Interviewer: The target is a gliding motility-associated-like protein from Taibaiella: MRNKIVLAFFTAVISSTAFAQQEQSVSSCTDKVMHAELVSLDKSFEQQGFSVIMFNSMSMPSGSYVPVQLNMEQGKMYQINFLASKDFQQYNLTLIDKDRKKLINKKVKQGGSNRLSESFAAPYTGNYIIVLSQKVKGQPEACGGISILKSK

The starting design is a 65-residue minibinder: MKEKERRKEIDEAIKEMLDFYKEMGLPLSEKGRTYWFLFLNDGKQFEIRIKKTKDGKLYVEVYEN

The predicted pose of the binder on its target:
């Protein structure tokens, strides 16, 4: 169970003190097969000295973007693992830096693997955004698994 | 002390993501809800949701995982 912390912000700074309507209901996605597959993939990297710093299973609306925001340390290696639905038509993983430059930009169409594993050496310490999407035929949403591992 | 610092980190992350959506032309108001995941340096994980009201104002909910 996750704990709900409600912070309300308006578009204007002056209005940021008022709580807006709360939304329940971003479901974590429960797919035991996907979870086990992601754990197994992470273990191969853990044996190489990486540590899991992020692990999540999420419900991804078909064709929509799900950003993942995190800090990375200059000079460290990161492993980014994504599992799309087995029914994917297409999925994308894009890593974006503070200047909005695409450092990784991978697109996989139906017929390719639903597993994507990308190695990344962070060029600076600071904020990065991983943008994930998948399109799934005939379904409004599907599970996606994301994990990130860090060297050292 | 830590809670105050964490709150500041979350606020800054929200501003960054909103700026990212604007700069990249990503829809905040198109057809429903926008959300993302935020991972802090202390290992805490959050899901952040942004909704647009009828008035065109945005409000933010934060869920700790």
């Amino acid at each position: 169970m996750r704990n709900k912390i409600v912070l309300a912000f308006f578009t204007a700074v002056i209005s940021s003190t008022a709580f807006a309507q709360q939304e329940q209901s971003v479901s974590s996605c429960t797919d035991k097969v996907m979870h086990a597959e992601l754990v197994s993939l992470d273990k191969s990297f853990e044996q190489q000295g990486f540590s899991v710093i992020m692990f999540n299973s999420m419900s991804m609306p078909s064709g929509s973007y799900v950003p993942v925001q995190l800090n990375m340390e200059q000079g460290k290696m990161y492993q980014i693992n994504f599992l799309a639905s087995k029914d994917f038509q297409q999925y994308n993983l894009t890593l974006i830096d503070k200047d909005r430059k695409k450092l990784i930009n991978k697109k996989v169409k139906q017929g390719g693997s639903n597993r994507l594993s990308e190695s990344f050496a962070a060029p600076y310490t600071g904020n990065y955004i991983i943008v994930l999407s998948q399109k799934v035929k005939g379904q409004p949403e599907a599970c996606g698994g994301i994990s990130i591992l860090k060297s050292k | 002390m830590k809670e105050k610092e964490r709150r500041k980190e979350i606020d800054e992350a929200i501003k960054e993501m909103l700026d990212f959506y604007k700069e990249m032309g990503l829809p905040l108001s198109e057809k429903g809800r926008t959300y993302w995941f935020l991972f802090l340096n202390d290992g805490k994980q959050f899901e952040i949701r942004i909704k647009k009201t009828k008035d065109g104002k945005l409000y933010v909910e934060v869920y700790e995982n």

Where do they meet?

Designer: The structures, like every change in binding, are computed, not measured. The binder's first strand pairs with a target strand, with backbone hydrogen bonds from binder F37 and F39 to target P67 and Q69. Along the binder's helix, M17 and F20 cover a largely hydrophobic patch including target P67, I96, I129 and V131, while binder E16 and E23 form salt bridges with target R100. The other two strands reach the target's N-terminal region.

Interviewer: Take R7I, in the binder's helix, where the arginine has no lasting contact with the target. What happens?

Designer: Predicted binding is about the same. The pose shifts and binder R33 meets target P61, but the isoleucine finds no steady partner either. The starting design stays.

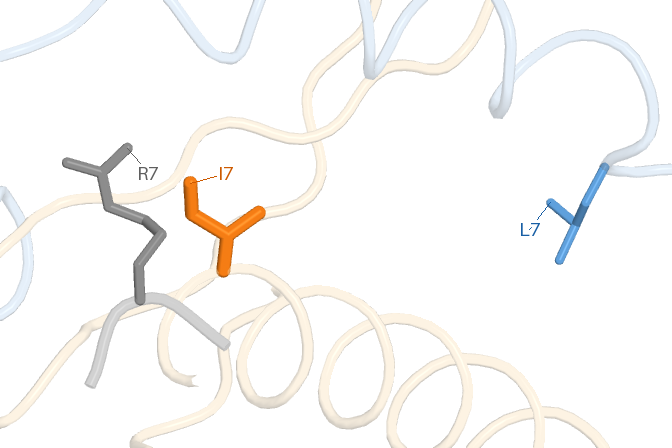
R7I near target L7, with the old side chain in gray, the new one in orange and the target residue in blue. These views use one predicted model apiece and draw its polar contacts as dashes; the text goes by what most predictions agree on, which may be fewer bonds.

Interviewer: Binder N41, in a loop, just grazes target N71. What does N41Q do?

Designer: It is expected to make little difference. The longer amide rests against target N71, but this extra contact apparently adds little, and the substitution is not kept.

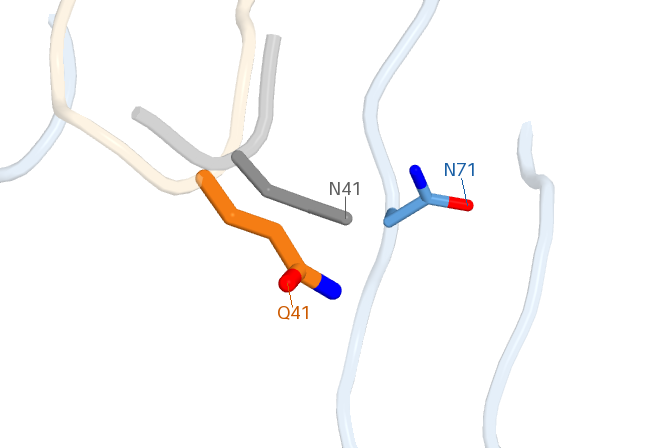
N41Q beside target N71.

Interviewer: K51, on the binder's second strand, forms a salt bridge with target E23. And K51R?

Designer: Predicted binding holds about level, so lysine stays. The pose moves, and arginine makes no stable contact despite keeping the charge. That suggests the salt bridge is dispensable.

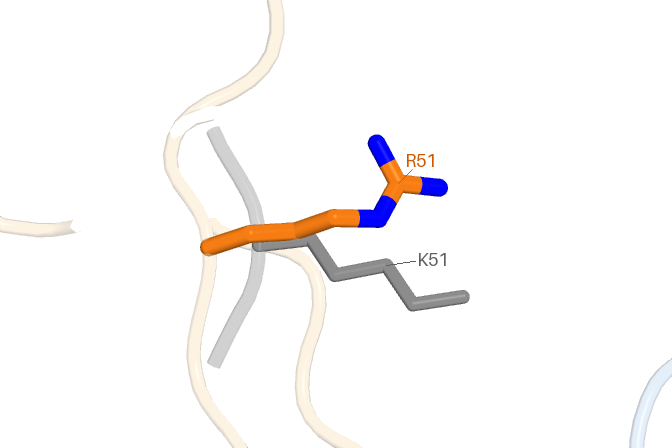
K51R, with the old binder laid onto the new pose and no target residue close enough to draw.

Interviewer: On the same strand, Q45 brushes target M54, F55 and N56. How does Q45E fare?

Designer: It is expected to hurt. The variant cannot be placed reliably on the target, so there are no new contacts to interpret. A negative charge may be costly beside that partly nonpolar surface.

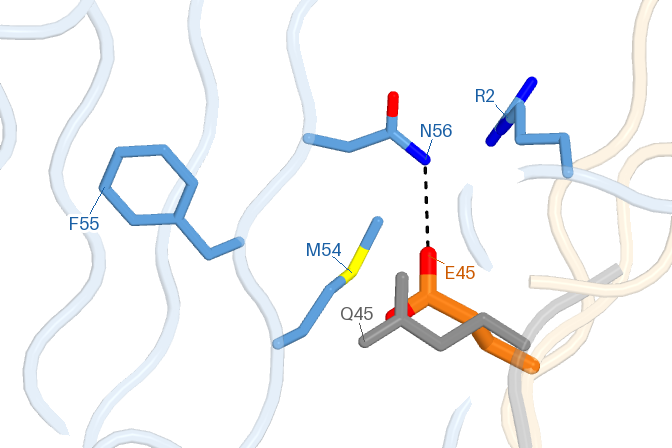
Q45E with target R2, M54, F55 and N56.

Interviewer: Consider F37V+N41Y+V60S. Binder F37 lies against target M58, V66 and V68, N41 skims target N71, and V60, on the third strand, touches target F9.

Designer: Predicted binding is far weaker, and no dependable pose emerges. Shrinking one hydrophobic side chain and making another polar plausibly removes packing, but this variant cannot divide the blame among the three.

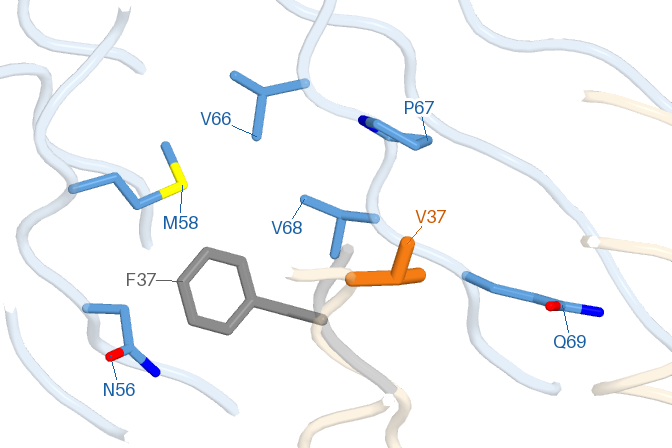
F37V with target N56, M58 and V66 through Q69.

Interviewer: What about F20M+F39Y+K57M? Binder F20 covers target I96, R100, I129 and V131, F39 meets target M54 and L70, and K57, on the third strand, has no regular partner.

Designer: Together they are expected to hurt. Again the pose is uncertain. Losing the F20 ring from its broad patch is one possible cause, though it is not isolated here.

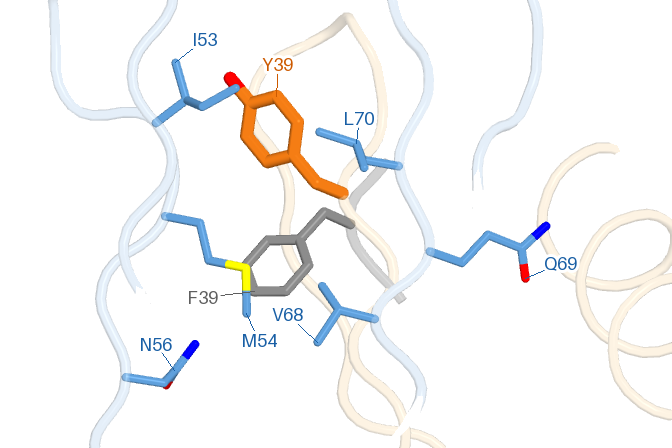
F39Y, within the triple variant, with target I53, M54, N56, V68, Q69 and L70.

Interviewer: And F39Y alone, changing just the ring that meets target M54 and L70?

Designer: Predicted binding is essentially unchanged. Tyrosine keeps the backbone bond to target Q69, touches M54 and V68, and hydrogen-bonds to N56. The triple variant's loss therefore probably involves F20M, K57M or the combination. The starting design remains the best design so far.

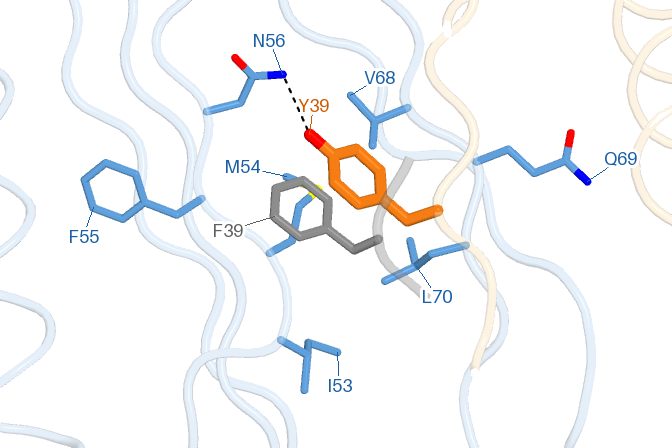
F39Y with target I53 through N56 and V68 through L70.

Interviewer: M24, in the binder's helix, has no consistent contact. What comes of M24F?

Designer: It is expected neither to help nor to hurt, and is set aside. The ring reaches target R100, and binder F20 and G25 pick up target Y65, but binder L26 loses it. The gains and loss may cancel.

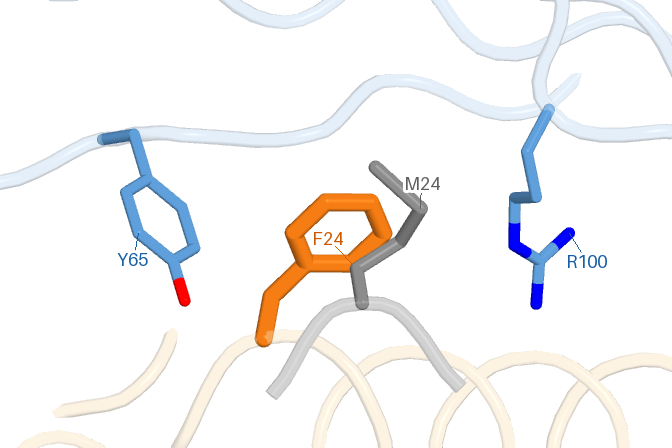
M24F with target Y65 and R100.

Interviewer: Now L26Y+E47L+R49H. Binder L26, in a loop, leans on target Y65, while E47 and R49, on the second strand, both touch target V26.

Designer: Predicted binding is stronger, and this becomes the best design so far. Binder Y26 spans target Y65 and V131, L47 meets target S27, and H49 stays against target V26. Binder Y35 and F37 also gain contacts, with target S27 and N56 respectively. The larger ring may extend the hydrophobic interface, but no single substitution can take the credit. All three carry forward.

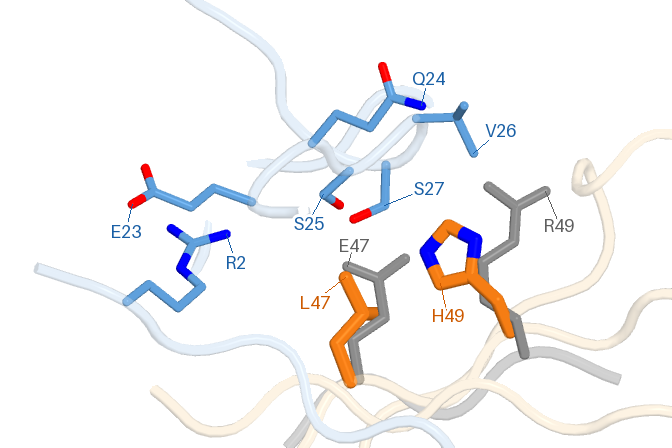
R49H and E47L with target R2 and E23 through S27.

Interviewer: With that tyrosine against target Y65 and V131, what does Y26V do?

Designer: It is expected to hurt, so tyrosine stays. Valine scarcely reaches target Y65, and the binder's helix loses contacts, including that of M17 with target P67. A short, branched side chain seems unable to span this gap.

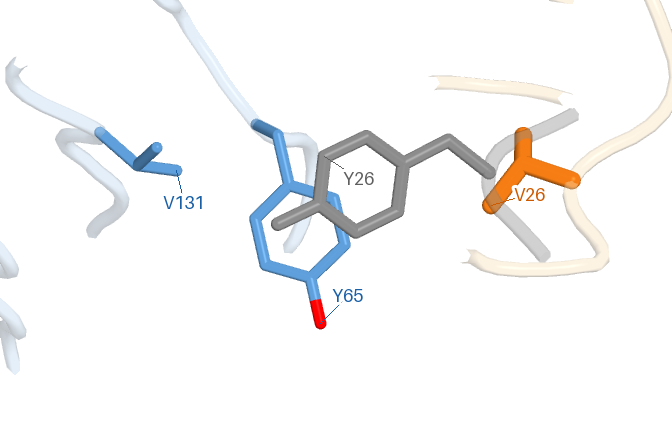
Y26V with target Y65 and V131.

Interviewer: In the best design so far, binder I14 sits in the helix against target F9. What about I14Y?

Designer: Predicted binding is much weaker. Tyrosine has no steady partner, the pose shifts, and binder A13 and M17 lose their contacts with target Q69. Perhaps the bulky ring cannot fit without displacing the helix.

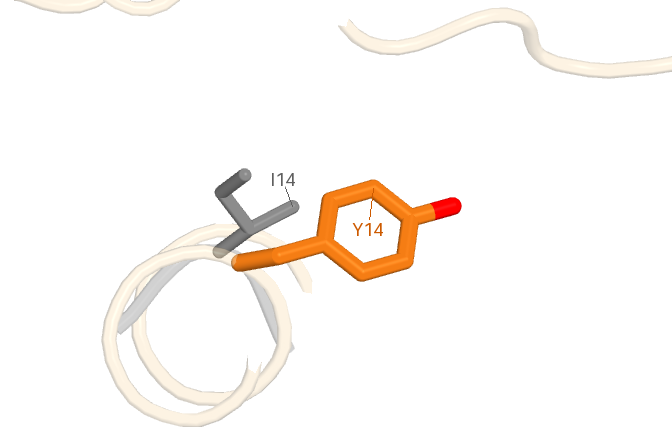
I14Y, with the old binder laid onto the new pose and no target residue near enough to draw.

Interviewer: Binder E61, on the third strand, lies against target K4 and forms a salt bridge with it. How does E61K turn out?

Designer: It is expected to help, and it joins the best design so far. The pose shifts, binder R33 gains target P61, and binder E16 loses a hydrogen bond to target N127. The lysine itself has no lasting contact in this variant, so the contacts don't readily explain the gain.

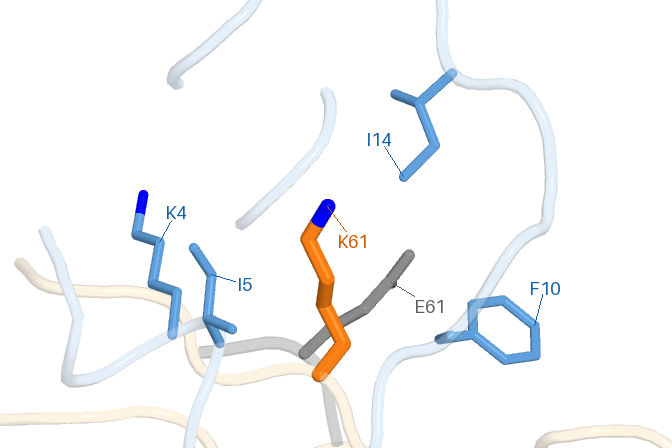
E61K with target K4, I5, F10 and I14.

Interviewer: On the binder's first strand, W36 rests on target P67 and hydrogen-bonds to Q69. And W36F?

Designer: Predicted binding is stronger, making this the best design so far. Phenylalanine keeps the contact with target P67 but has no ring NH to donate a hydrogen bond. In the shifted pose, binder E23, R33 and Y35 gain packing against target R100, V26 and M58 respectively, although binder E16 loses its salt bridge. The smaller ring may let its neighbours settle more closely.

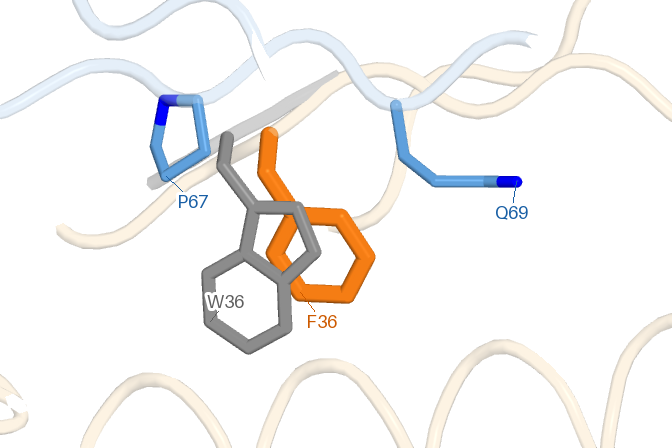
W36F with target P67 and Q69.

Interviewer: Take E23K+Y35F+N41H. Binder E23 pairs with target R100. Y35, on the first strand, touches target S27, M58 and V66 and hydrogen-bonds to the S59 backbone. Binder N41 now hydrogen-bonds to target N71.

Designer: This set is expected to hurt. The pose moves, K23 puts a positive charge beside target R100, and neither F35 nor H41 holds a contact. Charge repulsion and the lost hydrogen bonds could each contribute.

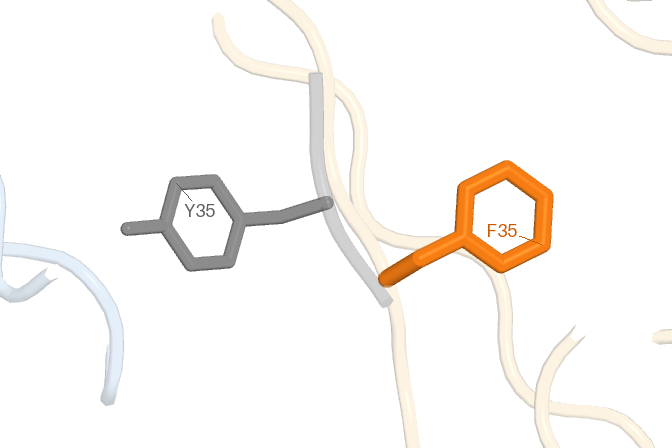
Y35F, with the old binder laid onto the new pose and no target residue within drawing range.

Interviewer: Binder I14 has no steady contact in the best design so far. What does I14T bring?

Designer: Little change in predicted binding, so isoleucine stays. Threonine touches target F10 in a shifted pose, while binder R33 and Q45 lose contacts. Compared with tyrosine on the earlier design, this suggests the position accepts a small side chain more readily than a bulky one.

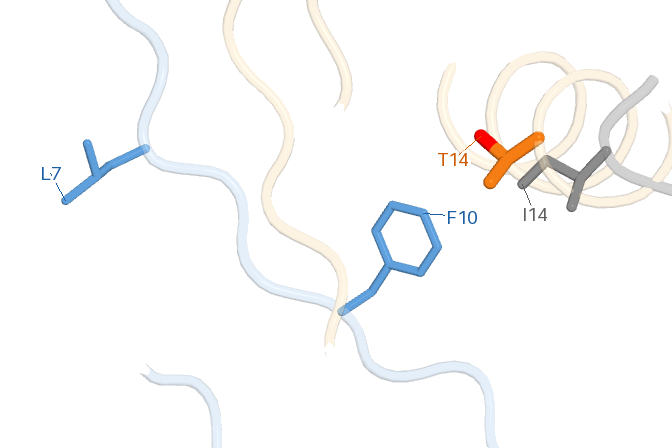
I14T with target L7 and F10.

Interviewer: What about E23Q+F36Y+V62A? Binder E23 has its salt bridge to target R100, F36 sits on target P67, and V62, on the third strand, lightly touches target L7 and F9.

Designer: Predicted binding is far weaker. Q23 hydrogen-bonds to target R100 without the charge pairing, Y36 adds a hydrogen bond to target Q69, and A62 has no stable contact. As the pose shifts, binder R33 loses target V26, P61 and its salt bridge to E141. The lost salt bridges may outweigh the new hydrogen bonds, but the three effects cannot be separated.

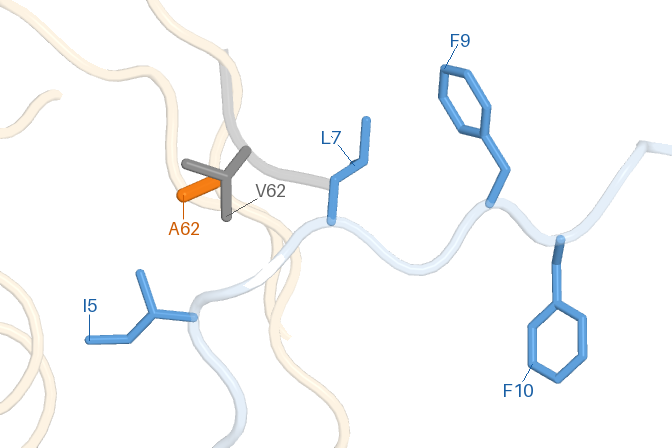
V62A with target I5, L7, F9 and F10.

Interviewer: Binder F37 now contacts target M54, N56, M58, V66 and V68. How does F37V fare alone?

Designer: It is expected to hurt a great deal. Valine preserves the backbone bonds to target P67 and Q69, but its side chain reaches only M54 and V68. Strand pairing apparently cannot make up for the ring's broad coverage. This substitution could also account for much of the loss in F37V+N41Y+V60S.

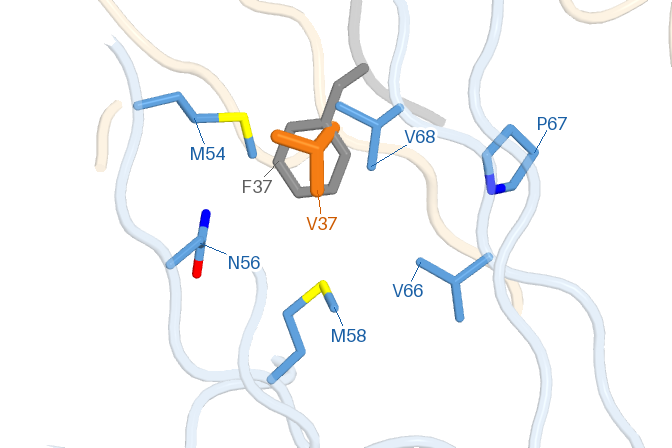
F37V with target M54, N56, M58, V66, P67 and V68.

Interviewer: Binder F39 now lies against target I53, M54, V68 and L70. What happens with F39Q?

Designer: Predicted binding stays about where it is, and phenylalanine is retained. Glutamine keeps the backbone bond to target Q69, touches M54 and hydrogen-bonds to the I53 backbone. Since tyrosine is tolerated too, polar contacts seem able to replace some packing here.

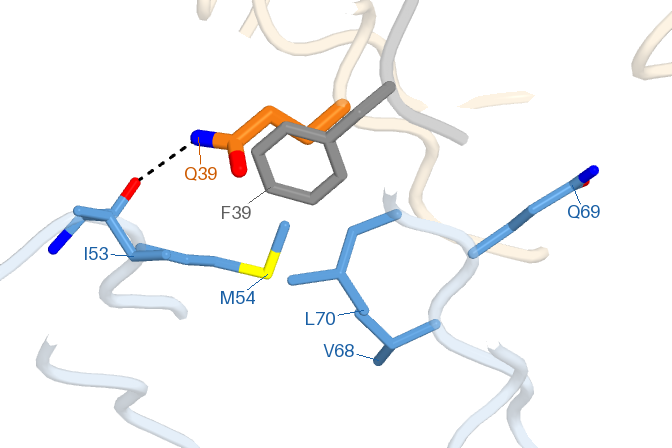
F39Q with target I53, M54, V68, Q69 and L70.

Interviewer: D11, in the binder's helix, has no persistent partner on the target. And D11I?

Designer: It is expected to be roughly neutral and is not kept. The pose shifts and binder R33 and Q45 lose contacts, but isoleucine stays unengaged, which probably explains why its chemistry matters little.

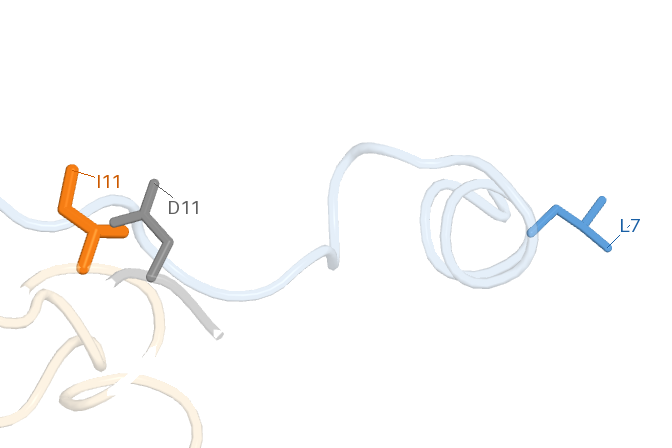
D11I near target L7.

Interviewer: Which design is best overall?

Designer: The one carrying L26Y+W36F+E47L+R49H+E61K. Its predicted binding is far stronger than the starting design's, and its interface is modelled with confidence. In that model, binder H49 lies against target E23, V26 and S27 and hydrogen-bonds to the backbone of target E23, while binder K61 touches target F19.

Its sequence is: MKEKERRKEIDEAIKEMLDFYKEMGYPLSEKGRTYFFLFLNDGKQFLIHIKKTKDGKLYVKVYEN

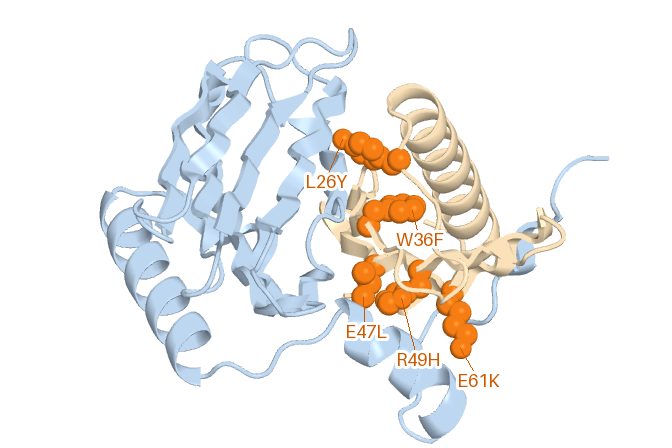
The whole final complex, with the target in pale blue, the binder in pale orange and the side chains that differ from the start as orange spheres.

Interviewer: So what does this target want from a binder?

Designer: The predictions favor a strand paired with target P67 and Q69, with a broad hydrophobic ring at binder position 37 to cover the surface around target M54, M58, V66 and V68. At binder 36 they prefer phenylalanine to tryptophan, and at 26 a tyrosine that reaches target Y65 and V131 does better than valine. Binder 39 is more forgiving, accepting tyrosine or glutamine with its backbone bond intact. Lysine is favored over glutamate at binder 61, for unclear reasons.

The best model also keeps binder M17 and F20 on the patch around target I129, an acidic residue at binder 23 facing target R100, and binder Y35 bonded to the target's S59 backbone, though no single substitution tests these. The predictions argue against valine at binder 26 or 37, a bulky ring at 14 and a negative charge at 45. Overall, they favor well-fitted aromatic packing around the paired strand over simply adding hydrogen bonds.